# A nanobody against the strand and helices of a Frankia RelE toxin

A tryptophan, the only one in its chain, sits on a strand near the start of a RelE family toxin from an unclassified Frankia. With a nearby phenylalanine and several helical leucines, it forms a greasy patch edged by arginines. This type II toxin-antitoxin protein was the target for a 115-residue nanobody.

Target sequence: MKYTFRWRERAVRQLRAIPQPTALALLRALSLLGDDPRRPGSQVKKLAGHEDRYRLRVGDHRLLYEMDDGVLVVLAVGVGHRREVYCGM

Starting nanobody: QVQLVESGGALVQPGGSLRLSCAASGFTSSILFLRWYRQAPGKEREWVAGMVEIIGYKSYEDSVKGRFTISRDDARNTVYLQMNSLKPEDTAVYYCNVLNGRDYWGQGTQVTVSS

Backbone model:
């Protein structure tokens, strides 16, 4: 079972703006989600209030994505916070 | 239906050049990690080169740096390894690898560098 990756233009710009080692770590974690990109775990959390949206975390950085009928759409990349933050950070 | 097919392996003399190709089918346009590995007889498979196109990243194993170049065509369905200044120690089966949810491997193509 395969899904494709799609990147919003903003997410690509954000990815390119962070340190390269961090970008590679996020991309590796994304590539290794395997057959179930929705599976919760230490790195992956489902976000409330959205149809099928998740956050992937590596270190202080996170990648926001949605599942849309066989496509993983990367919405944003940025620095996370320890406390709960509004989705529009 | 995902398939990787390497080609271009040959017998060449030391100092020669060779370009390997990896035709990828069944993948989407968002392949994240593209890599070349090689395996000499009696040795473990070793990483040679890699690229991550979305950020323009390329990296090489120290012994091939400056001699080998990884690249991808405009269609993003074929990966190349340009090998210059070949040495006998480059003799190996070369494998294309793609990380996209899991590792995908081609069948390999033989490169022999000998006088």
């Amino acid at each position: 079972m395969k899904y494709t990756f799609r990147w919003r233009e903003r997410a690509v710009r954000q990815l390119r703006a962070i340190p390269q080692p961090t970008a590679l770590a996020l991309l590796r974690a994304l590539s290794l989600l395997g057959d179930d990109p929705r599976r919760p775990g230490s790195q992956v959390k489902k976000l409330a209030g959205h149809e099928d949206r998740y956050r992937l975390r590596v270190g202080d950085h996170r990648l926001l994505y949605e599942m849309d009928d066989g496509v993983l759409v990367v919405l944003a990349v940025g620095v996370g916070h320890r406390r709960e933050v509004y989705c529009g950070m | 239906q995902v398939q990787l097919v390497e080609s271009g392996g040959a017998l060449v003399q030391p100092g020669g050049s060779l370009r390997l190709s990896c035709a990828a089918s069944g993948f989407t346009s968002s392949i994240l990690f593209l890599r070349w590995y090689r395996q000499a007889p009696g040795k473990e498979r070793e990483w040679v080169a890699g690229m991550v196109e979305i950020i323009g990243y390329k990296s090489y194993e120290d012994s091939v740096k400056g001699r080998f170049t990884i690249s991808r065509d405009d269609a993003r369905n074929t990966v190349y390894l340009q090998m210059n200044s070949l040495k006998p120690e480059d003799t190996a089966v070369y494998y294309c690898n793609v990380l996209n949810g899991r590792d995908y491997w081609g069948q390999g193509t033989q490169v022999t560098v000998s006088s």

Nothing here was measured: every structure and every effect on binding came from a computer model's assessment of the interface. Residues are numbered sequentially along each chain, without an antibody numbering scheme. At each step, a script made swaps in the current lead, the best design so far, and the variant was compared with it.

## The helix face and CDR3

Step 1, F33N/Y57F/L99Y, underperformed badly in silico. In the starting nanobody, Phe33 of CDR1 lay against target Leu27, Arg28 and Ser31, Tyr57 of CDR2 against target Gln20 and Leu24, and Leu99 of CDR3 against target Ser31 and Leu32. The variant could not be placed reliably. Trading a ring for a small amide may have cost hydrophobic contact, though any of the swaps could have been responsible.

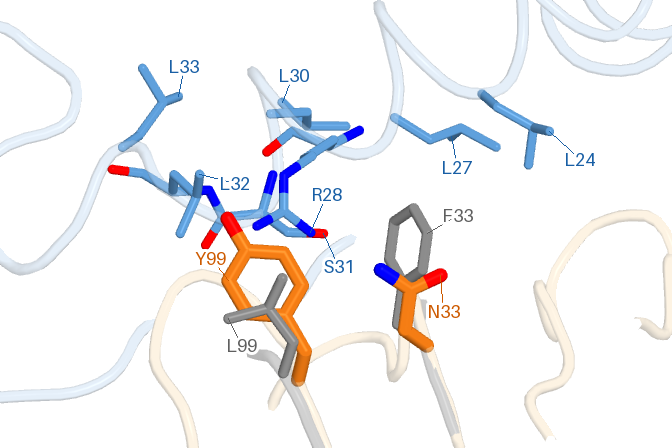
L99Y and F33N overlaid on the earlier pose near target Leu27, Arg28 and Ser31, with old side chains gray, new ones orange and target residues blue. Dashes in these pictures mark polar contacts in a single prediction; a bond that most other predictions lack is treated as absent in the text.

Step 2, N100T/G101T, brought a large predicted loss. In CDR3, Asn100 had only brushed target Phe5 and Ser31, while Gly101 had made a backbone hydrogen bond with Ser31. No trustworthy pose emerged. Two beta-branched residues may have restricted the loop in this setting.

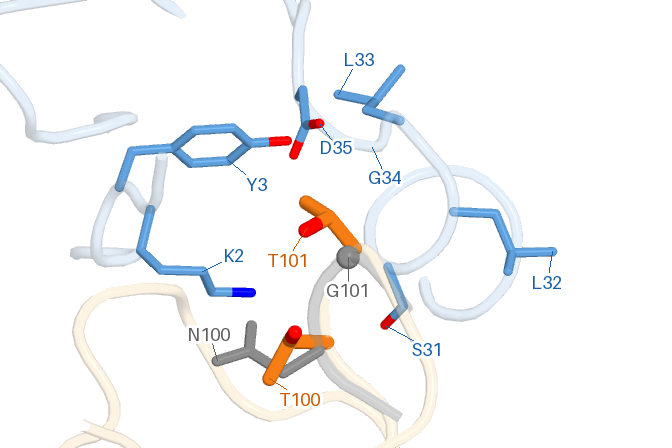
G101T and N100T overlaid on the earlier pose near target Tyr3, Ser31 and Gly34.

Step 3, S30R/L32I/G101H, came out level in the prediction. CDR1's Ser30 had hydrogen-bonded to the backbone of target Phe5; the arginine gave that up and sat near the like charge of target Arg16. Binder Ile32 kept Phe5 and exchanged target Leu30 and Ser31 for Leu27. His101 traded glycine's hydrogen bond for packing on target Tyr3, Phe5 and Gly34, so gains and losses may have cancelled.

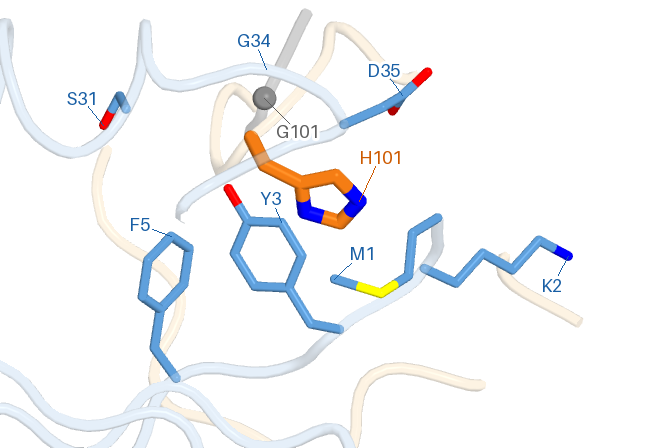
G101H near target Tyr3, Phe5 and Gly34.

For step 4, G101R/Y104K, the calculation showed no real preference. Neither new CDR3 side chain found a lasting partner. Gone were Gly101's hydrogen bond, Tyr104's faint touch on target Lys2 and Leu99's contact with target Ser31, which suggested that these contributed little. The starting design remained the current lead.

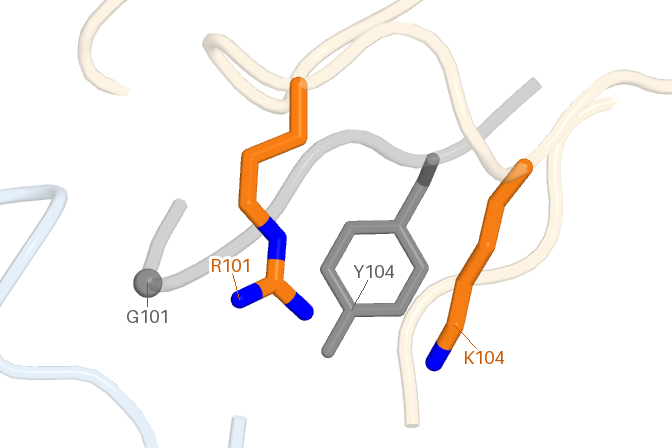
G101R and Y104K, with the old binder overlaid on the new pose and no target residue close enough to draw.

## CDR1 and CDR2, from strand to helix

Step 5, S30N/L99I, was expected to hurt. Binder Asn30 merely grazed target Phe5, Trp7 and Val12, without serine's bond to the strand, and Ile99 lost leucine's helix contacts. Binder Ile55 also left target Leu27, and Gly101's hydrogen bond disappeared. Both swaps were chemically modest, but nothing replaced what was lost.

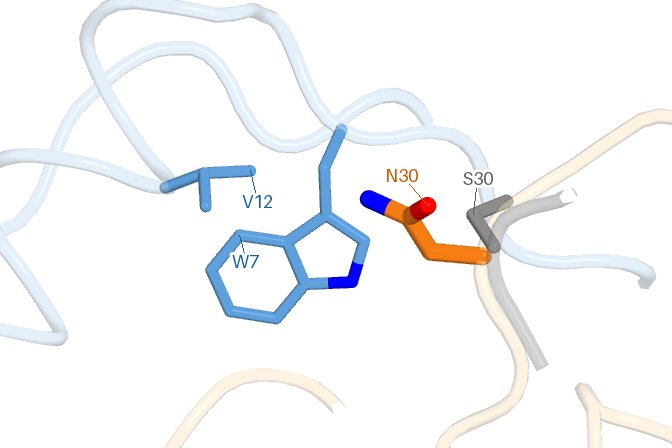
S30N near target Trp7 and Val12, with the old binder overlaid on the new pose.

With L32I/I54Y/L99Y, step 6 came out far behind in the prediction. CDR2's Ile54 had nestled among target Trp7, Val12, Leu15 and Leu27, its backbone bonded to Arg16. The variant had no dependable pose. Tyrosine may have been too bulky for that hollow, although L99Y was also a suspect. L32I had already appeared in a variant that held level.

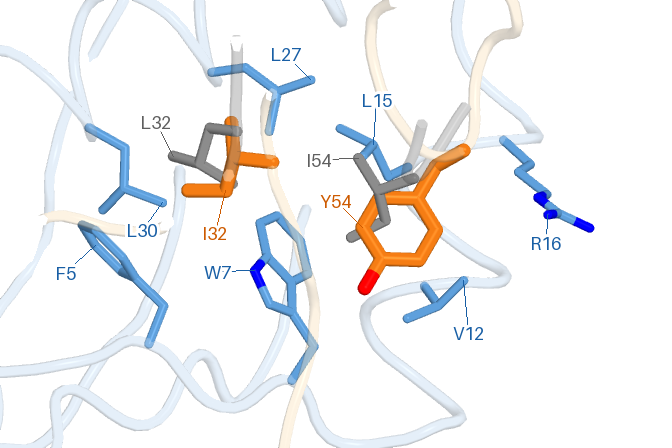
I54Y and L32I near target Phe5, Trp7, Leu15 and Leu27.

Step 7, Y57Q/R102S, was strongly disfavored by the calculation. Binder Gln57 kept target Leu24 but lost Gln20. In CDR3, Arg102 had skimmed target Ser31, and serine instead skimmed the first three target residues and Asp35. Binder Leu99 lost target Leu32, and relieving the like-charge pairing of binder Arg35 with target Arg28 did not compensate. Tyrosine's broad ring plausibly covered the helix better than glutamine could.

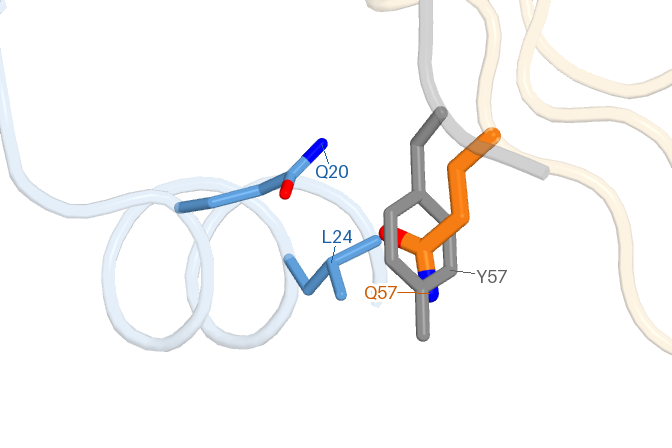
Y57Q near target Gln20 and Leu24.

Step 8, L32M/Y104E, left predicted binding about the same. Binder Met32 preserved leucine's contacts with target Phe5, Leu30 and Ser31 and added Leu27, as suits a flexible hydrophobic chain on a greasy surface. Glu104 made no stable contact, but the tyrosine had made hardly any.

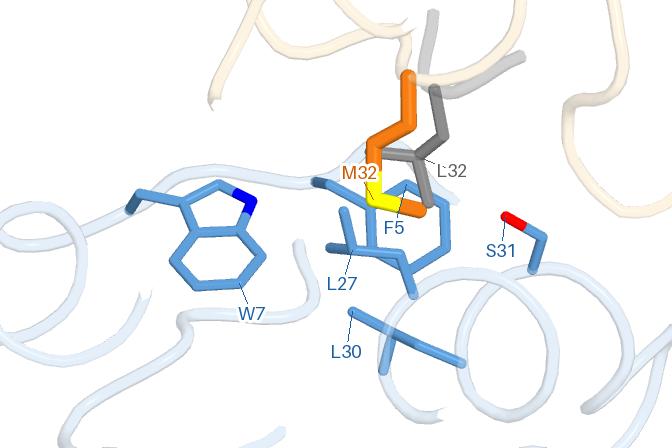
L32M near target Phe5, Leu27, Leu30 and Ser31.

Step 9, F33W/N100R, performed on a par with the current lead in silico. Binder Trp33 kept target Leu27 and Arg28 and exchanged Ser31 for Leu24, so the helix face apparently had room for a larger ring. Binder Arg100 reached further than asparagine, packing on target Met1 and Phe5 and bonding to the Tyr3 backbone. The extra contacts did not earn it the lead.

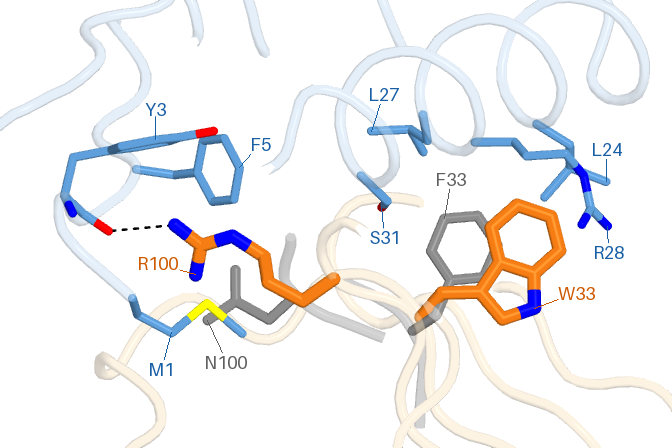
F33W and N100R near target Met1, Tyr3, Phe5, Leu24, Leu27 and Arg28.

A steep predicted loss followed S30V/V52L/G101W in step 10. Valine removed the binder hydroxyl beside target Phe5, leucine enlarged the CDR2 residue resting on target Leu24, and tryptophan replaced the glycine bonded to target Ser31. Crowding was possible, but without a credible pose the cause stayed open.

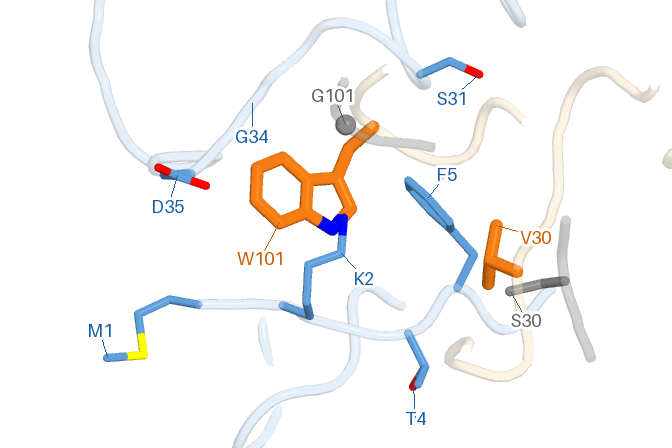
G101W and S30V overlaid on the earlier pose near target Phe5, Ser31 and Gly34.

Step 11, L32G/L99Y, underperformed in silico. Binder Gly32 had no side chain to fill leucine's place between strand and helix. Tyr99 packed on target Phe5 and Ser31, but the nanobody shifted, pulling Phe33 from target Arg28 and Val52 from target Leu24. Since isoleucine and methionine had been tolerated, position 32 seemed to need hydrophobic bulk. The starting design was still the current lead.

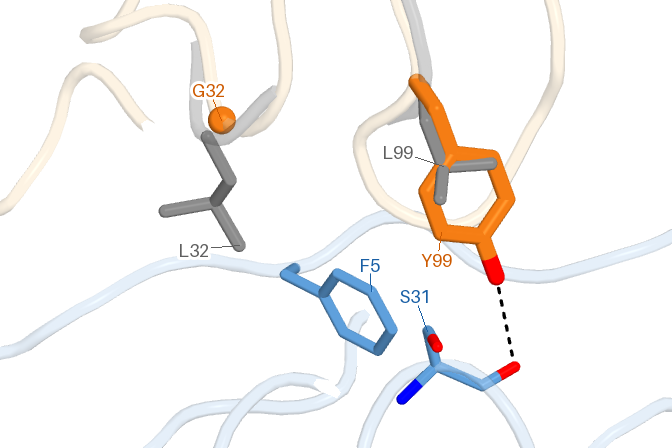
L99Y and L32G near target Phe5 and Ser31, with the old binder overlaid on the new pose.

## Around the target's Trp7, Phe5 and Tyr3

Step 12, I54L/L99N, came out ahead in the prediction and became the current lead. Binder Leu54 packed less widely than isoleucine but retained target Trp7, Leu15 and the backbone bond to Arg16. Asn99 only grazed target Ser31.

Elsewhere, binder Ser29 met target Thr4, Ser30 gained a backbone-to-backbone bond with target Phe5, and Ile55 moved from target Leu27 to Arg16, while Gly101 lost its bond. The benefit may have come from this reseating, and neither swap could be credited alone.

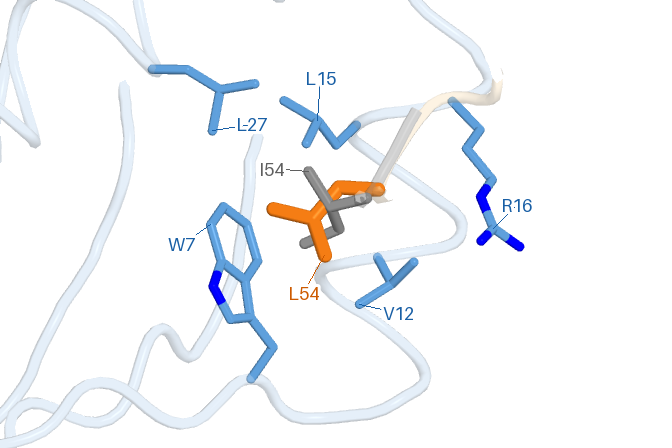
I54L near target Trp7, Val12, Leu15, Arg16 and Leu27.

Step 13, N100T/G101M, was favored by the calculation and took over as the current lead. Binder Thr100 stayed peripheral, just touching target Phe5. Where Gly101 had made only glancing contacts, methionine reached target Tyr3, Phe5, Leu30, Leu33 and Leu72. Filling that hydrophobic pocket was the likely benefit, although the swaps came together and binder Ser29 lost target Thr4.

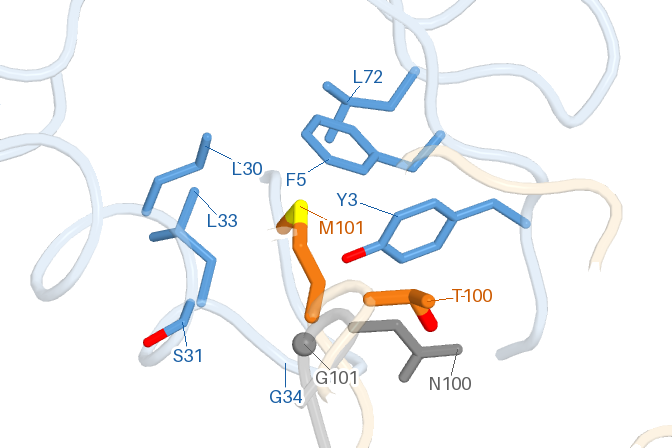
G101M and N100T near target Tyr3, Phe5, Leu30, Leu33 and Leu72.

Step 14, S29D/M101T, gave a predicted loss. CDR1's Asp29 kept serine's packing and backbone bond at target Phe5 and added Thr4. Binder Thr101 hydrogen-bonded to target Tyr3 and, backbone to backbone, to Gly34, but fell short of Leu33 and Leu72. Here the polar contacts may not have repaid the lost depth.

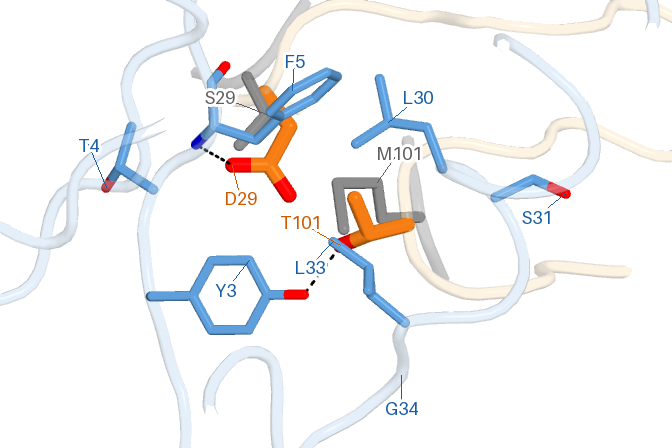
M101T and S29D near target Tyr3, Thr4, Phe5 and Gly34.

Step 15, T28A/S29D/M101T, outperformed the current lead in silico and replaced it. CDR1's Thr28 had brushed target Thr4 and Arg6, whereas alanine held no contact, and Asp29 now only skimmed target Phe5 and Trp7. Binder Thr101 packed on target Tyr3, Phe5, Ser31 and Gly34, bonding to the Gly34 backbone. Binder Phe27 and Ser30 gained target Met1, and Asn99 bonded to target Ser31, though Ser30 lost its backbone-to-backbone bond and Leu54 lost target Val12.

Only T28A separated this variant from step 14, so it made the difference in this background, perhaps by letting CDR1 settle differently. The design also carried both threonines from step 2, showing how much their predicted effect depended on the rest of the binder.

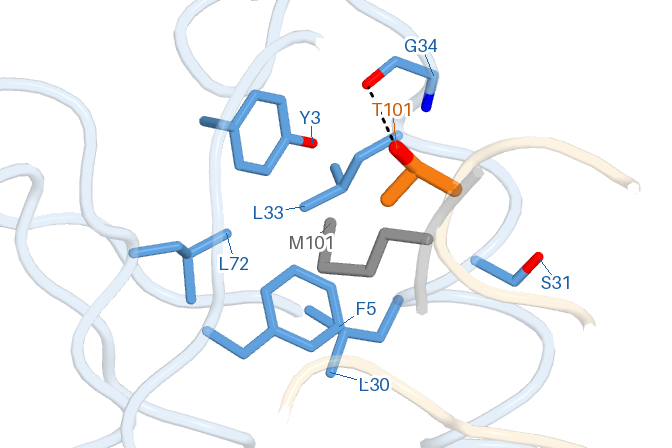
M101T near target Tyr3, Phe5, Ser31 and Gly34.

## CDR2 along the helices

Step 16, V52E/T100L, was expected to hurt severely. Binder Glu52 touched target Leu27 in place of valine's Leu24, putting a charge against a hydrophobic surface, which was probably costly. Leu100 preserved threonine's packing on target Met1 and backbone bond to Ser31. However, binder Thr101 lost its Ser31 contact and Gly34 bond, and Ser30 left Met1.

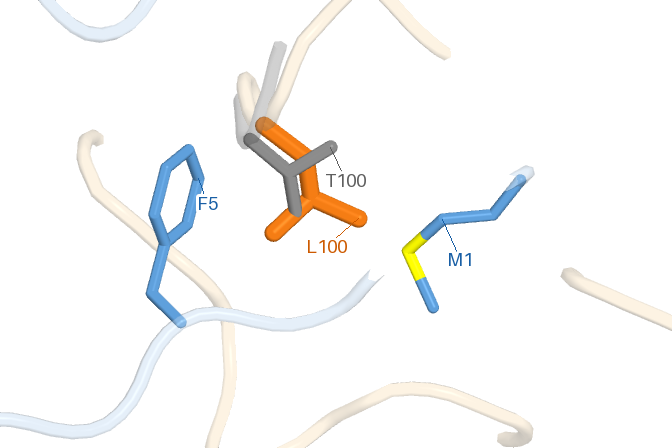
T100L near target Met1 and Phe5.

Step 17, L54E/Y57A, fell far behind in the prediction. It placed a carboxylate where binder Leu54 had met target Trp7 and Leu15, and removed the ring covering target Gln20 and Leu24. No convincing pose remained, and either loss of hydrophobic contact could have been the reason.

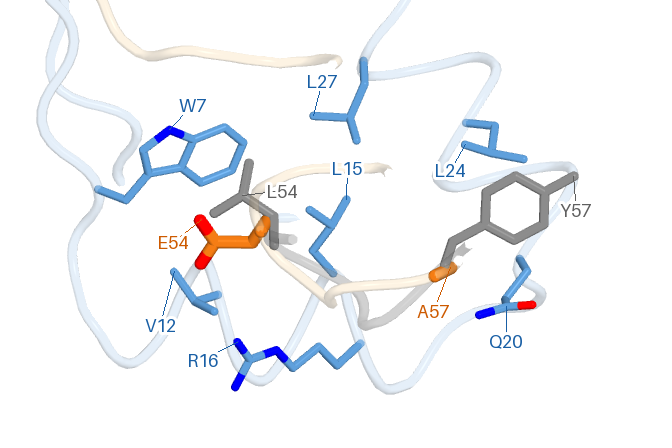
L54E and Y57A overlaid on the earlier pose near target Trp7, Leu15, Gln20 and Leu24.

The calculation heavily disfavored step 18, D29Y/Y57W/T100S. Binder Tyr29 grazed target Thr4 instead of Phe5 and Trp7, while Trp57 kept both of tyrosine's partners. Ser100 retained the backbone bond to target Ser31 but lost Met1, as did binder Phe27 and Ser30, and Val52 slid from target Leu24 to Leu27. Releasing Met1 may have mattered, though the contacts did not fully explain so large a drop.

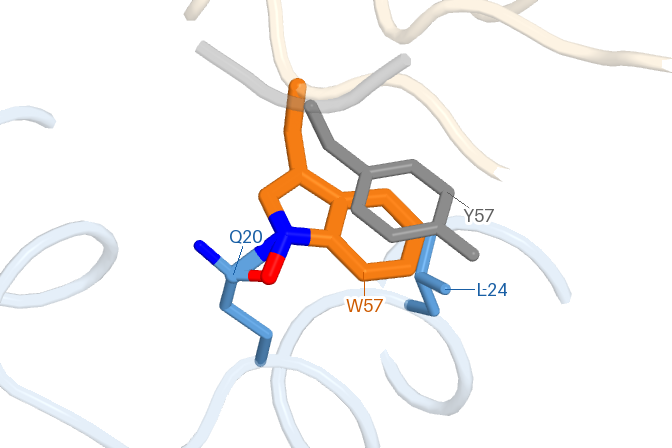
Y57W near target Gln20 and Leu24.

Step 19, L54F/G56L/R102Y, produced a large predicted loss. It put a ring in the hollow beside target Trp7, added bulk at a CDR2 glycine that had brushed target Gln20, and removed binder Arg102's salt bridge with target Asp35. Each could have done harm, and the model found no reliable pose to distinguish them.

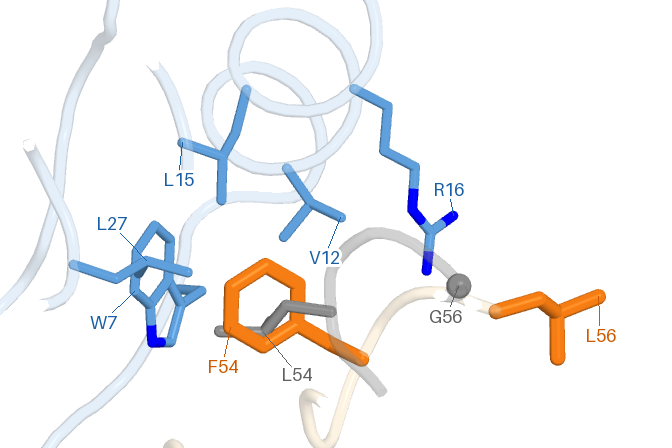
L54F and G56L overlaid on the earlier pose near target Trp7, Leu15 and Arg16.

## What this target wants

The best design overall came from step 15 and carried T28A/S29D/I54L/L99N/N100T/G101T. It far outperformed the starting nanobody in silico, with a confidently predicted interface.

Final nanobody: QVQLVESGGALVQPGGSLRLSCAASGFADSILFLRWYRQAPGKEREWVAGMVELIGYKSYEDSVKGRFTISRDDARNTVYLQMNSLKPEDTAVYYCNVNTTRDYWGQGTQVTVSS

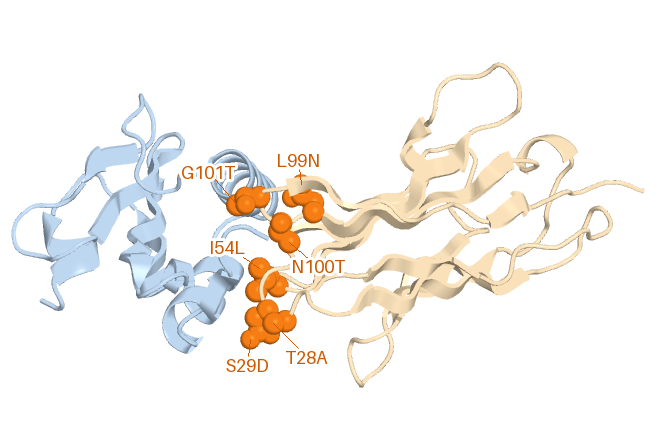
The whole final complex, with the target pale blue, the binder pale orange and side chains that differ from the start as orange spheres.

The predictions favored a hydrophobic CDR2 on the helices: binder Leu54 against target Trp7 and Leu15, with Val52, Ile55 and Tyr57 around target Leu24. In CDR1, they favored a hydrophobic chain at 32 against target Phe5 and an aromatic ring at 33 over target Leu27 and Arg28. Binder Ser30 supplied a bond to the strand, and alanine at 28 helped alongside Asp29 and Thr101.

In CDR3, the favored arrangement was compact and polar, with binder Asn99 and Thr100 bonded to target Ser31, Thr101 to Gly34, and Arg102 paired with Asp35. Methionine at 101 offered a hydrophobic alternative in an earlier lead. Binder Val2, Phe27, Ser30, Thr100 and Tyr104 gathered around target Met1.

The calculation disfavored variants with acidic residues at binder positions 52 or 54, rings at 54, glycine at 32, tyrosine at 99 or any tested replacement of Tyr57. All of those swaps came with others, so they are best read as cautions drawn from predicted combinations.